# Designing a minibinder for ribosomal protein bS20

The target is bacterial small ribosomal subunit protein bS20.

Target sequence: MANTKQAKKRVRQAEKHRQHNASMRSMLRTYIKKVAAAITTGDQQVALSALREATPVIDSMVNKKIIHRNKAARHKSRLTAHIKKMGEQSSAAASK

Starting binder sequence: PHLSEEERRLAERIIEEFEREVEKEGDEPGTFQLRVEISEKVLRYIIRRAKEFAERLRERAEDPENVYYEIAAGIKNGYFRLVIIPNV

A model of the two together, with the target as the first chain:
Amino acid sequence: MANTKQAKKRVRQAEKHRQHNASMRSMLRTYIKKVAAAITTGDQQVALSALREATPVIDSMVNKKIIHRNKAARHKSRLTAHIKKMGEQSSAAASK
Amino acid sequence: PHLSEEERRLAERIIEEFEREVEKEGDEPGTFQLRVEISEKVLRYIIRRAKEFAERLRERAEDPENVYYEIAAGIKNGYFRLVIIPNV
């Protein structure tokens, strides 16, 4: 039964990390909901502002190793591209 | 859930186009918009179908417990918009 105290400590620490990561993911989800809602309005500036507010949360999670840096970068890039496309489509429709 | 035949056909067309676009993008954010007037009933039906689609995507993932999708939709200024954002 060697290391039983050590095993229990590791279980408690793993659970604490899991709860912390879940809390961080829940906070990020709140910001992502704002981005999604802003996109549904069609207002490019509102959507960009919402993404700007979410970015520090994403960056914090990368620094804490909760999410992978490359995935976070790609996700932000894709959202930015979709938001910019909204404005371009509106402008092109008005021009044609 | 009492959609007319016309409403159901429109909703299914939108859903099929949306699902096709998202499948092309893979596990990336997707957006869909269309200049159309739809009822709140049709909007709720589309949102429900989009959530069912996202659940199928989640079930196919290697780690479904850690995968989720944010689904949002709305009608504004004559445009219907539908958004899917996978977790980071």
């Amino acid at each position: 039964m060697a290391n039983t105290k050590q095993a229990k400590k590791r279980v408690r620490q793993a659970e604490k990390h899991r709860q912390h990561n879940a809390s961080m993911r829940s906070m990020l989800r709140t910001y992502i909901k704002k981005v999604a809602a802003a996109i549904t309005t069609g207002d490019q500036q509102v959507a960009l502002s919402a993404l700007r507010e979410a970015t520090p949360v994403i960056d914090s999670m990368v620094n804490k190793k909760i999410i992978h840096r490359n995935k976070a970068a790609r996700h932000k890039s894709r959202l930015t591209a979709h938001i910019k496309k909204m404005g371009e489509q509106s402008s092109a429709a008005a021009s044609k | 859930p009492h959609l007319s035949e016309e409403e159901r056909r429109l909703a299914e067309r939108i859903i099929e186009e949306f699902e096709r676009e998202v499948e092309k993008e893979g596990d990336e954010p997707g957006t869909f918009q269309l200049r159309v007037e739809i009822s709140e009933k049709v909007l709720r039906y589309i949102i429900r179908r989009a959530k069912e689609f996202a659940e199928r995507l989640r079930e196919r993932a290697e780690d479904p417990e850690n995968v989720y999708y944010e689904i949002a939709a709305g009608i504004k200024n004559g445009y219907f918009r539908l958004v899917i954002i996978p977790n980071v």

All structures and binding outcomes here are computer predictions, not measurements.

## 1. E70D + R81L

Binder E70 forms a salt bridge with target R29 and lies against I32 and K33, while binder R81 rests on target T40 and G42. Would one expect this variant to bind less well than its parent sequence, the starting design?

Prediction: Yes, far weaker binding is expected. The binder cannot be placed with confidence, so contacts cannot explain the loss or assign it to either swap.

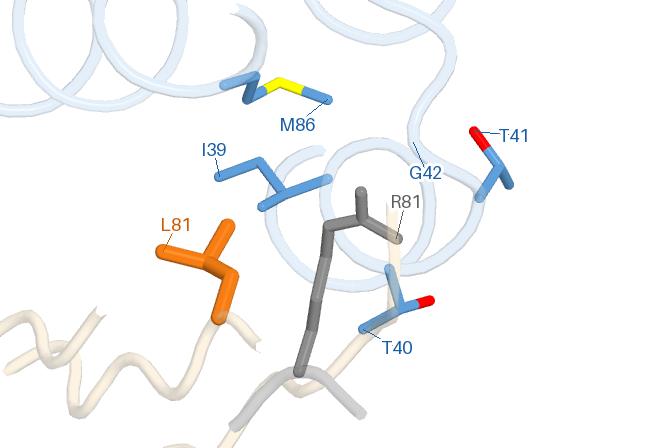
R81L near target I39, T40, T41, G42 and M86, with the old side chain gray, the new one orange and target residues blue. In every panel, a dashed line is a polar contact in that particular model; the text follows the consensus of the predictions, so the two can differ.

## 2. E25D + P29R

Binder E25, in helix 1, pairs with target R78. Binder loop residue P29 nestles against target H75, R78 and L79, with a backbone hydrogen bond to H82. Do these swaps undermine what the parent sequence does well?

Prediction: Yes, they undermine modelled binding. The binder shifts, its D25 finds no lasting partner and its new arginine only grazes target H82. Lost proline packing and a shorter acid could both contribute.

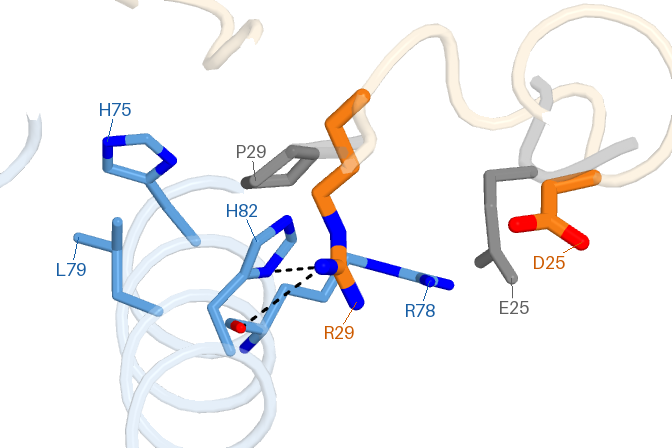
P29R and E25D with target H75, R78, L79 and H82.

## 3. Y68R + A72L

On binder strand 2, Y68 leans on target R29, and A72 on target A36. Tighter or looser binding after these swaps?

Prediction: Much looser, as computed. Binder R68 puts a positive charge near target R29, and L72 meets target A36 and A37. Binder I85 also loses target L79. Repulsion and crowding are both plausible, but this variant cannot separate them.

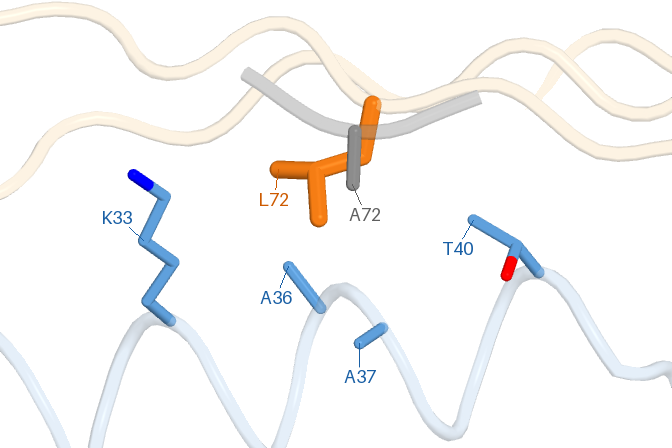
A72L with target K33, A36, A37 and T40.

## 4. A72E + N87P

Binder A72 sits on target A36, while N87, on strand 3, only brushes target K71 and H75. Could you say whether these swaps are likely to hurt the interaction?

Prediction: Yes, they likely hurt it. Binder E72 contacts target A36 and A37, and P87 makes a backbone hydrogen bond to target K71, but binder E25 loses its salt bridge. Glutamate may suit the small nonpolar patch poorly, though proline could share the blame.

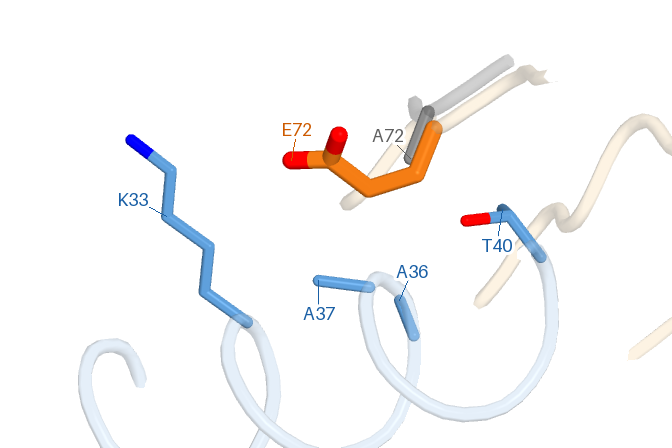
A72E with target K33, A36, A37 and T40.

## 5. Y68T

Binder Y68 rests against target R29. Judge the Y68T variant: does binding drop?

Prediction: No, computed binding holds steady. Threonine hardly reaches target R29, while binder T31 and Q33 pick up target M86, and binder N66 meets target R25. The aromatic ring appears dispensable. The parent sequence stays unchanged.

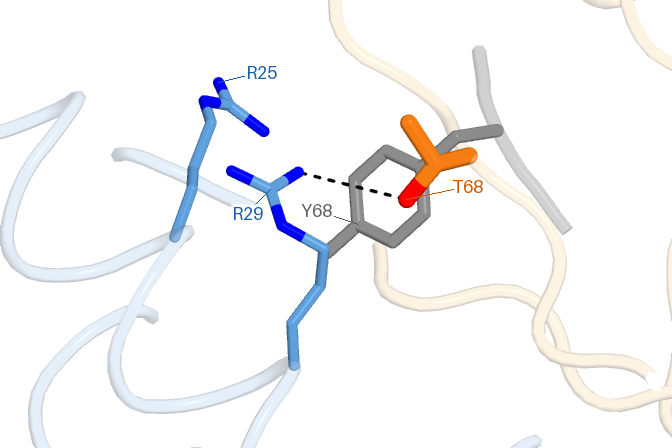
Y68T with target R25 and R29.

## 6. V83Y

Binder V83, on strand 3, fits against A36 and I39 of a target helix. Does the binder bind better with V83Y?

Prediction: No, it is predicted to bind far worse. No reliable arrangement of the complex emerges. A reasonable inference is that tyrosine is too large for the space between strand and helix.

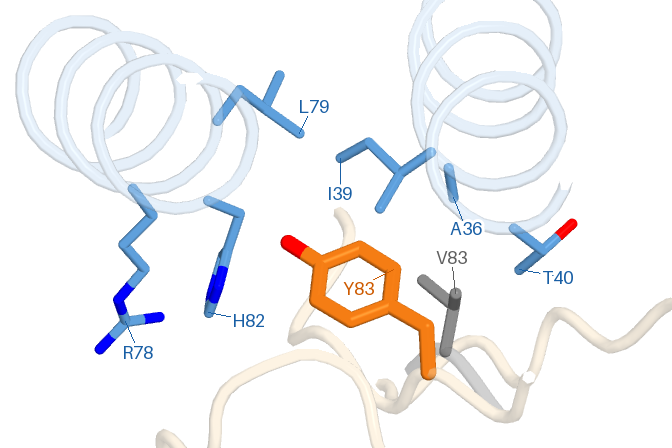
V83Y with target A36, I39, T40, R78, L79 and H82.

## 7. A73L

Binder A73, on strand 2, makes only glancing contact with target T40. Would one anticipate weaker binding with A73L?

Prediction: Yes, much weaker binding is anticipated. The binder's placement becomes uncertain. Leucine might disturb the strand or its surroundings, but alanine's faint contact does not explain so large a loss.

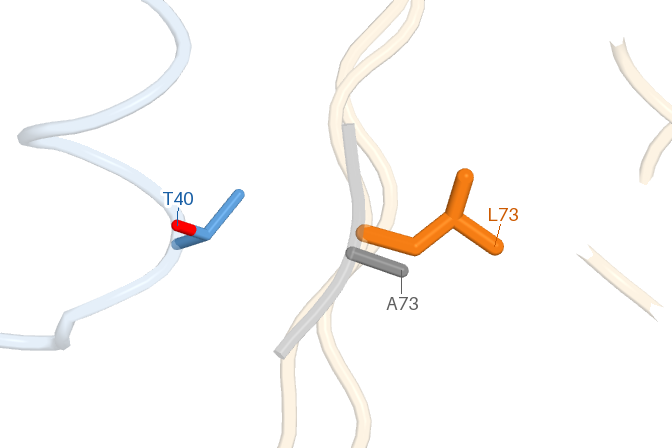
A73L beside target T40.

## 8. A72L

Binder A72 faces target A36, one methyl group against another. Does A72L alone undermine the parent sequence's fit?

Prediction: Yes, it severely undermines modelled binding. Leucine touches target K33, A36 and A37, and contacts rearrange around binder residues 25 to 29. Although it reaches more residues, its bulk probably disrupts the close approach of strand and helix. This swap could account for variant 3 without any harm from Y68R.

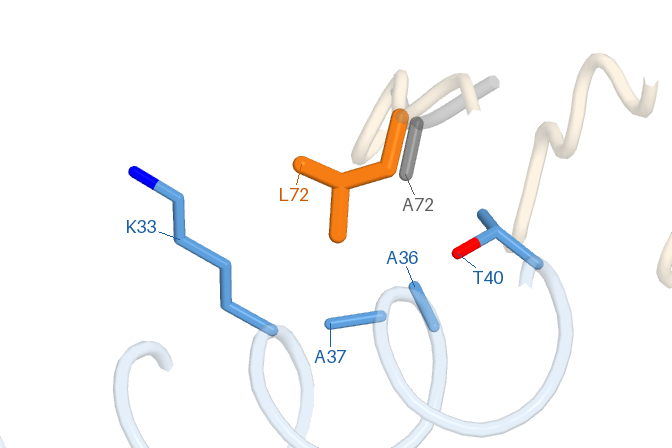
A72L among target K33, A36, A37 and T40.

## 9. Y68E + E70D

Binder Y68 touches target R29, and binder E70 bridges to that arginine while contacting target I32 and K33. Tighter or looser after these swaps?

Prediction: Neither, really, so the parent sequence stays. Binder D70 keeps only target K33, but E68 takes over the salt bridge to target R29, perhaps compensating. E70D is therefore tolerable here, which casts suspicion on R81L in variant 1 without proving it responsible.

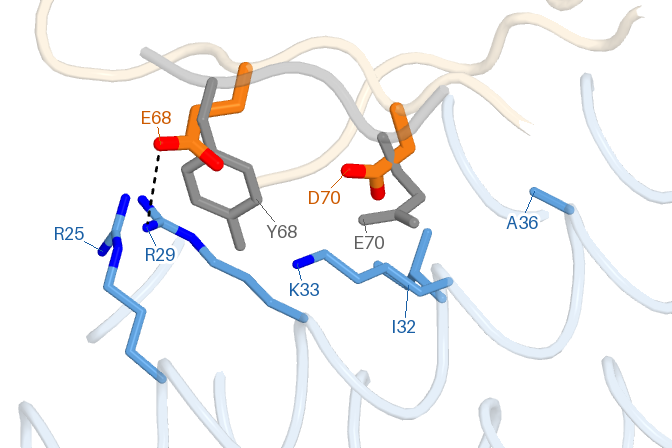
E70D and Y68E with target R25, R29, I32, K33 and A36.

## 10. E28N + V88G

Binder loop residue E28 forms salt bridges with target R74 and R78. The binder's terminal V88 tucks among target L28, I67, K71, A72 and H75. Could you say whether these swaps are likely to hurt?

Prediction: Yes, they likely hurt a great deal. The binder moves, and both new residues merely skim the target. Removing a complementary charge and a hydrophobic anchor probably costs two footholds, though their shares are unknown.

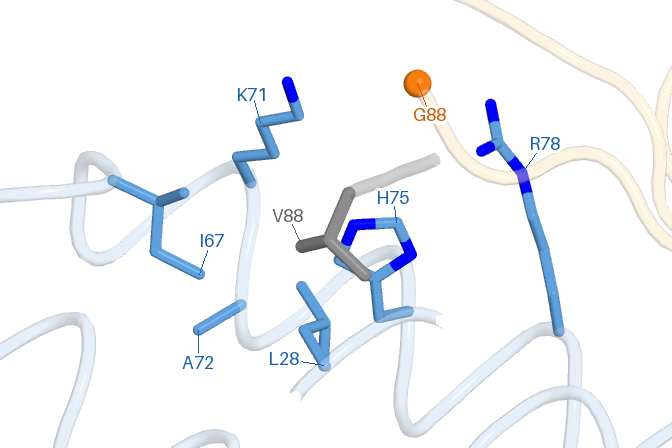
V88G with target L28, I67, K71, A72, H75 and R78.

## 11. A73G

Binder A73 just grazes target T40. Judge the A73G variant: does binding drop?

Prediction: No, predicted binding climbs. Glycine touches target T40 just as lightly, so the contacts do not explain the gain; a subtle adjustment of the strand is one possibility. A73G joins the parent sequence.

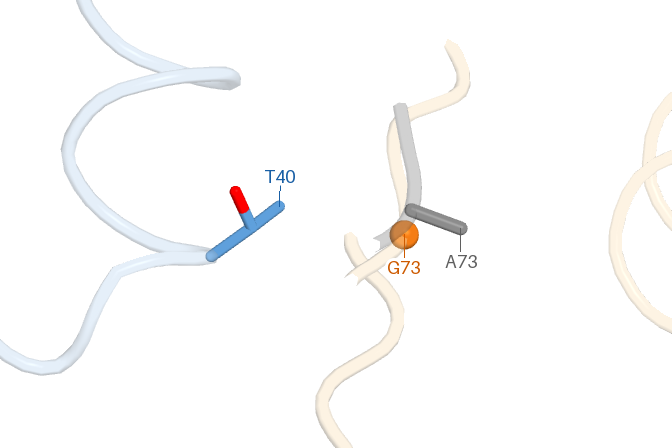
A73G beside target T40.

## 12. N87F

Binder N87 lies at the fringe of target K71 and H75. Does the binder bind better with N87F?

Prediction: No, modelled binding is worse. The ring reaches target L28 and I32, but binder V88 loses target A72, and binder E28 no longer lies against target R74. In this setting, the new hydrophobic contact may not repay the disturbance.

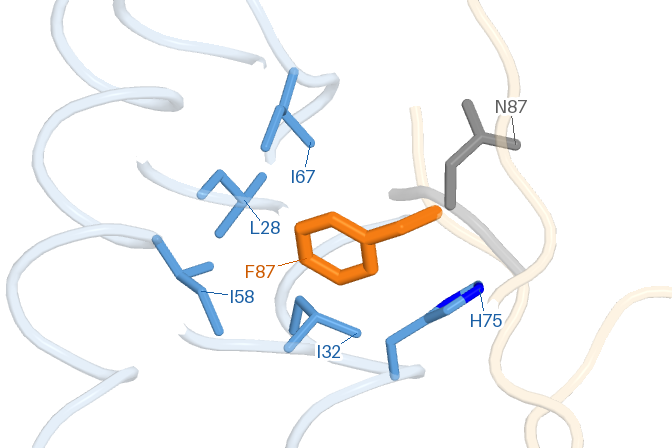
N87F with target L28, I32, I58, I67 and H75.

## 13. E25R + Y68V

Binder E25 pairs with target R78, and binder Y68 leans on target R29. Would one anticipate this variant binding less well than the parent sequence?

Prediction: No, comparable binding is anticipated. The new arginine has no stable target partner, while valine retains target R29. Binder R81 gains hydrogen bonds to the backbone of target T40 and T41. The E25 salt bridge seems expendable, but neither swap is kept.

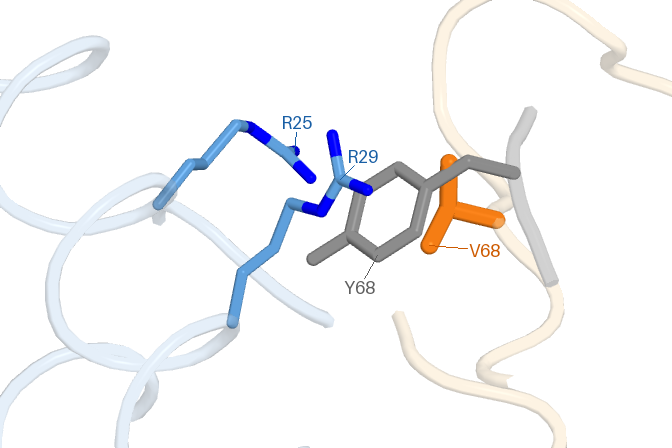
Y68V with target R25 and R29.

## 14. P86F + V88A

Binder P86, on strand 3, makes a backbone hydrogen bond to target H75, and binder V88 contacts target L28, I67, A72 and H75. Do these swaps undermine that arrangement?

Prediction: Yes, computed binding falls sharply, and no dependable bound structure is found. Losing proline's rigidity, trimming the valine, or both may unseat the binder's tail.

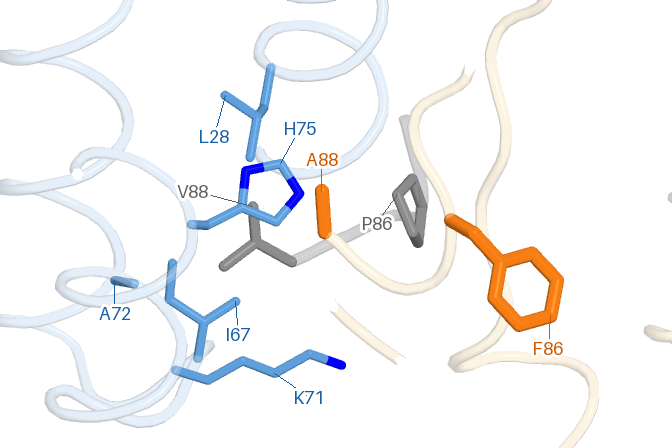
V88A and P86F, overlaid on the parent sequence's pose, with target L28, I67, K71, A72 and H75.

## 15. G30V + N87F

Binder G30, on strand 1, scarcely meets target H82, and binder N87 brushes target K71 and H75. Tighter or looser after these swaps?

Prediction: Tighter, as modelled. Binder F87 now settles among target L28, I67, K71 and H75, while V30 still only grazes target H82. Since N87F alone did worse, valine may act indirectly, helping the ring sit differently. G30V is not tested by itself. Both swaps join the parent sequence.

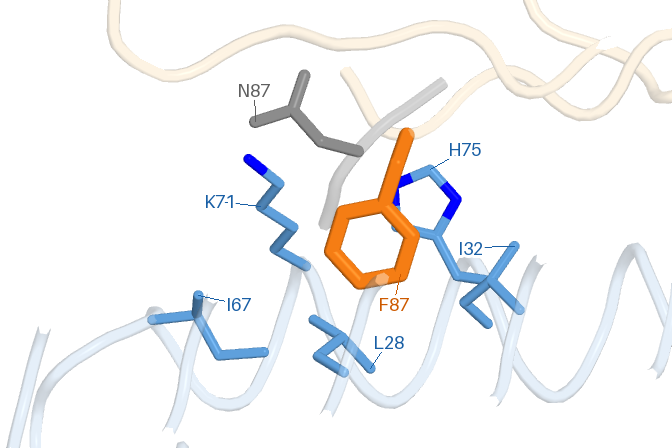
N87F with target L28, I32, I67, K71 and H75.

## 16. K76R

Binder K76, on strand 2, rests on target T41. Could you say whether K76R is likely to hurt the interaction?

Prediction: No, it probably stays the same. Arginine keeps the contact with target T41, suggesting that either long, positive side chain serves. The parent sequence retains lysine.

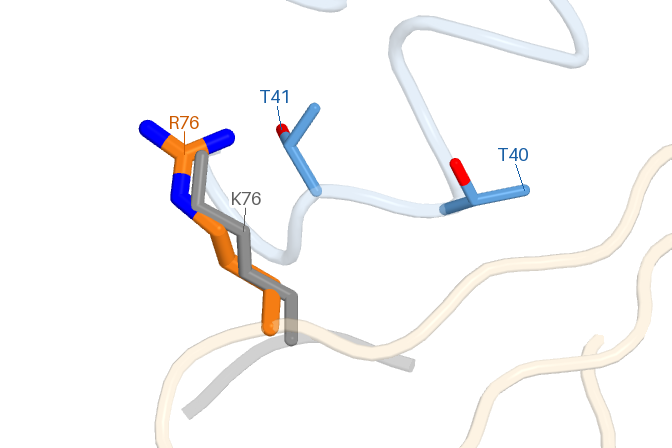
K76R with target T40 and T41.

## 17. P86G

Binder P86 hydrogen-bonds through its backbone to target H75. Judge the P86G variant: does binding drop?

Prediction: Yes, predicted binding drops steeply. Glycine preserves the hydrogen bond, but other contacts rearrange: binder E25 and D27 gain salt bridges, while binder P29, Y68 and V83 lose target H82, I32 and T40, respectively. Proline's value probably lies in holding the backbone's shape.

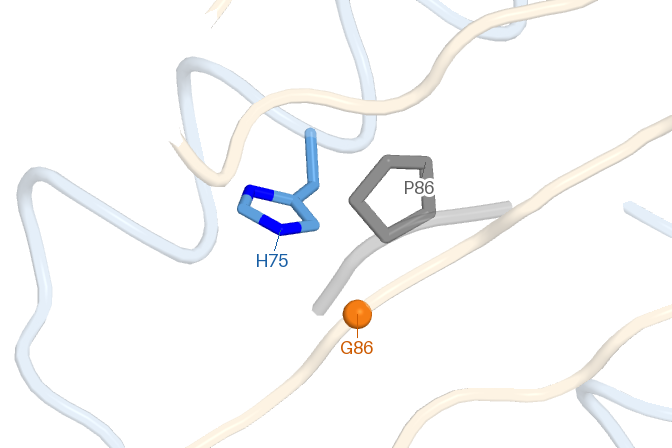
P86G beside target H75.

## 18. Y68F + G73Y

Binder Y68 now lies against target R29 and I32, and binder G73 skims target T40. Does the binder bind better with these swaps?

Prediction: No, computed binding is about the same, and neither is kept. Binder F68 adds target L28, while Y73 hardly touches target T40. Tyrosine's acceptance here means size alone cannot explain the earlier outcomes at position 73.

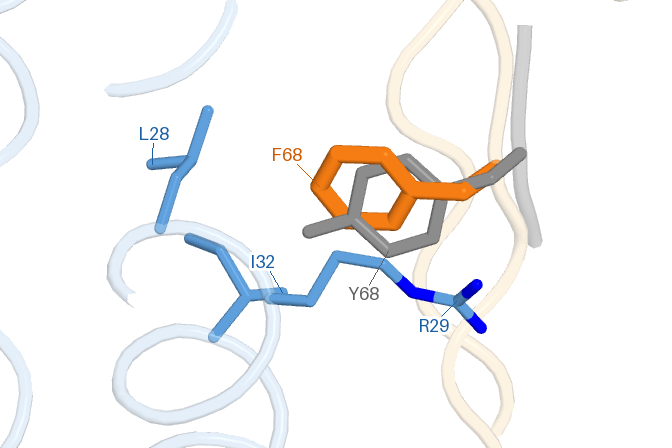
Y68F with target L28, R29 and I32.

## 19. E62P + V83T

Binder loop residue E62 has no consistent target contact, whereas binder V83 sits against target A36, I39 and T40. Would one anticipate weaker binding from this variant?

Prediction: No, comparable binding is anticipated. Binder P62 also stays unengaged. T83 hydrogen-bonds to target T40, while binder R81 loses its bond to that residue's backbone. Threonine is close to valine in size, which probably lets it fit where tyrosine did not. The parent sequence is unchanged.

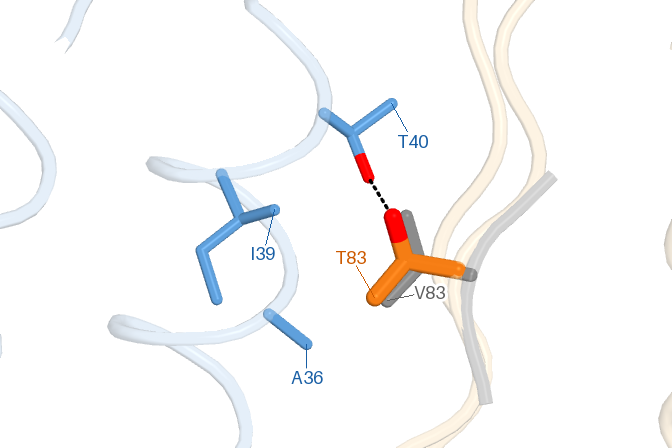
V83T with target A36, I39 and T40.

## What this target wants from a binder

The best design is variant 15, carrying G30V + A73G + N87F, and it is predicted to bind far better than the start, with a confidently modelled interface.

Final binder sequence: PHLSEEERRLAERIIEEFEREVEKEGDEPVTFQLRVEISEKVLRYIIRRAKEFAERLRERAEDPENVYYEIAGGIKNGYFRLVIIPFV

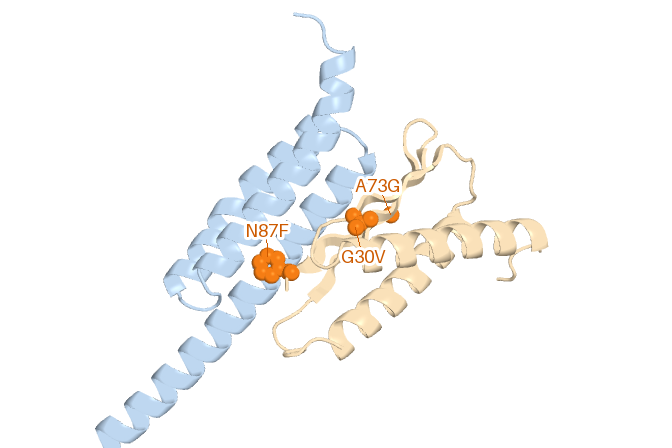
The final complex, with the target pale blue, the binder pale orange and side chains that differ from the start as orange spheres.

The predictions favor binder strands lying close against the target helix that bears I32, A36, I39 and T40. That means alanine at binder position 72, a compact branched residue such as valine or threonine at 83, and hydrophobic I85 reaching target I32, V35, A36 and L79. Binder R81 holds the helix end at target T40 and G42. Glycine is favored over alanine at binder position 73, for reasons the contacts leave open.

At the binder's tail, the predictions favor rigid P86 and, when V30 accompanies it, aromatic F87 against target L28, I67, K71 and H75. Binder V88 then makes backbone hydrogen bonds to target R74 and H75. In the binder's loop, acidic E28 and compact P29 engage target R78, and neighboring T31 hydrogen-bonds to target H82. Binder positions 25, 62, 68 and 76 appear more forgiving.

The predictions argue against bulk at binder positions 72 and 83, leucine at 73 and glycine at 86. They also suggest caution in replacing binder E28, P29 or R81, or in shrinking V88, although each of those changes is tested only alongside another swap.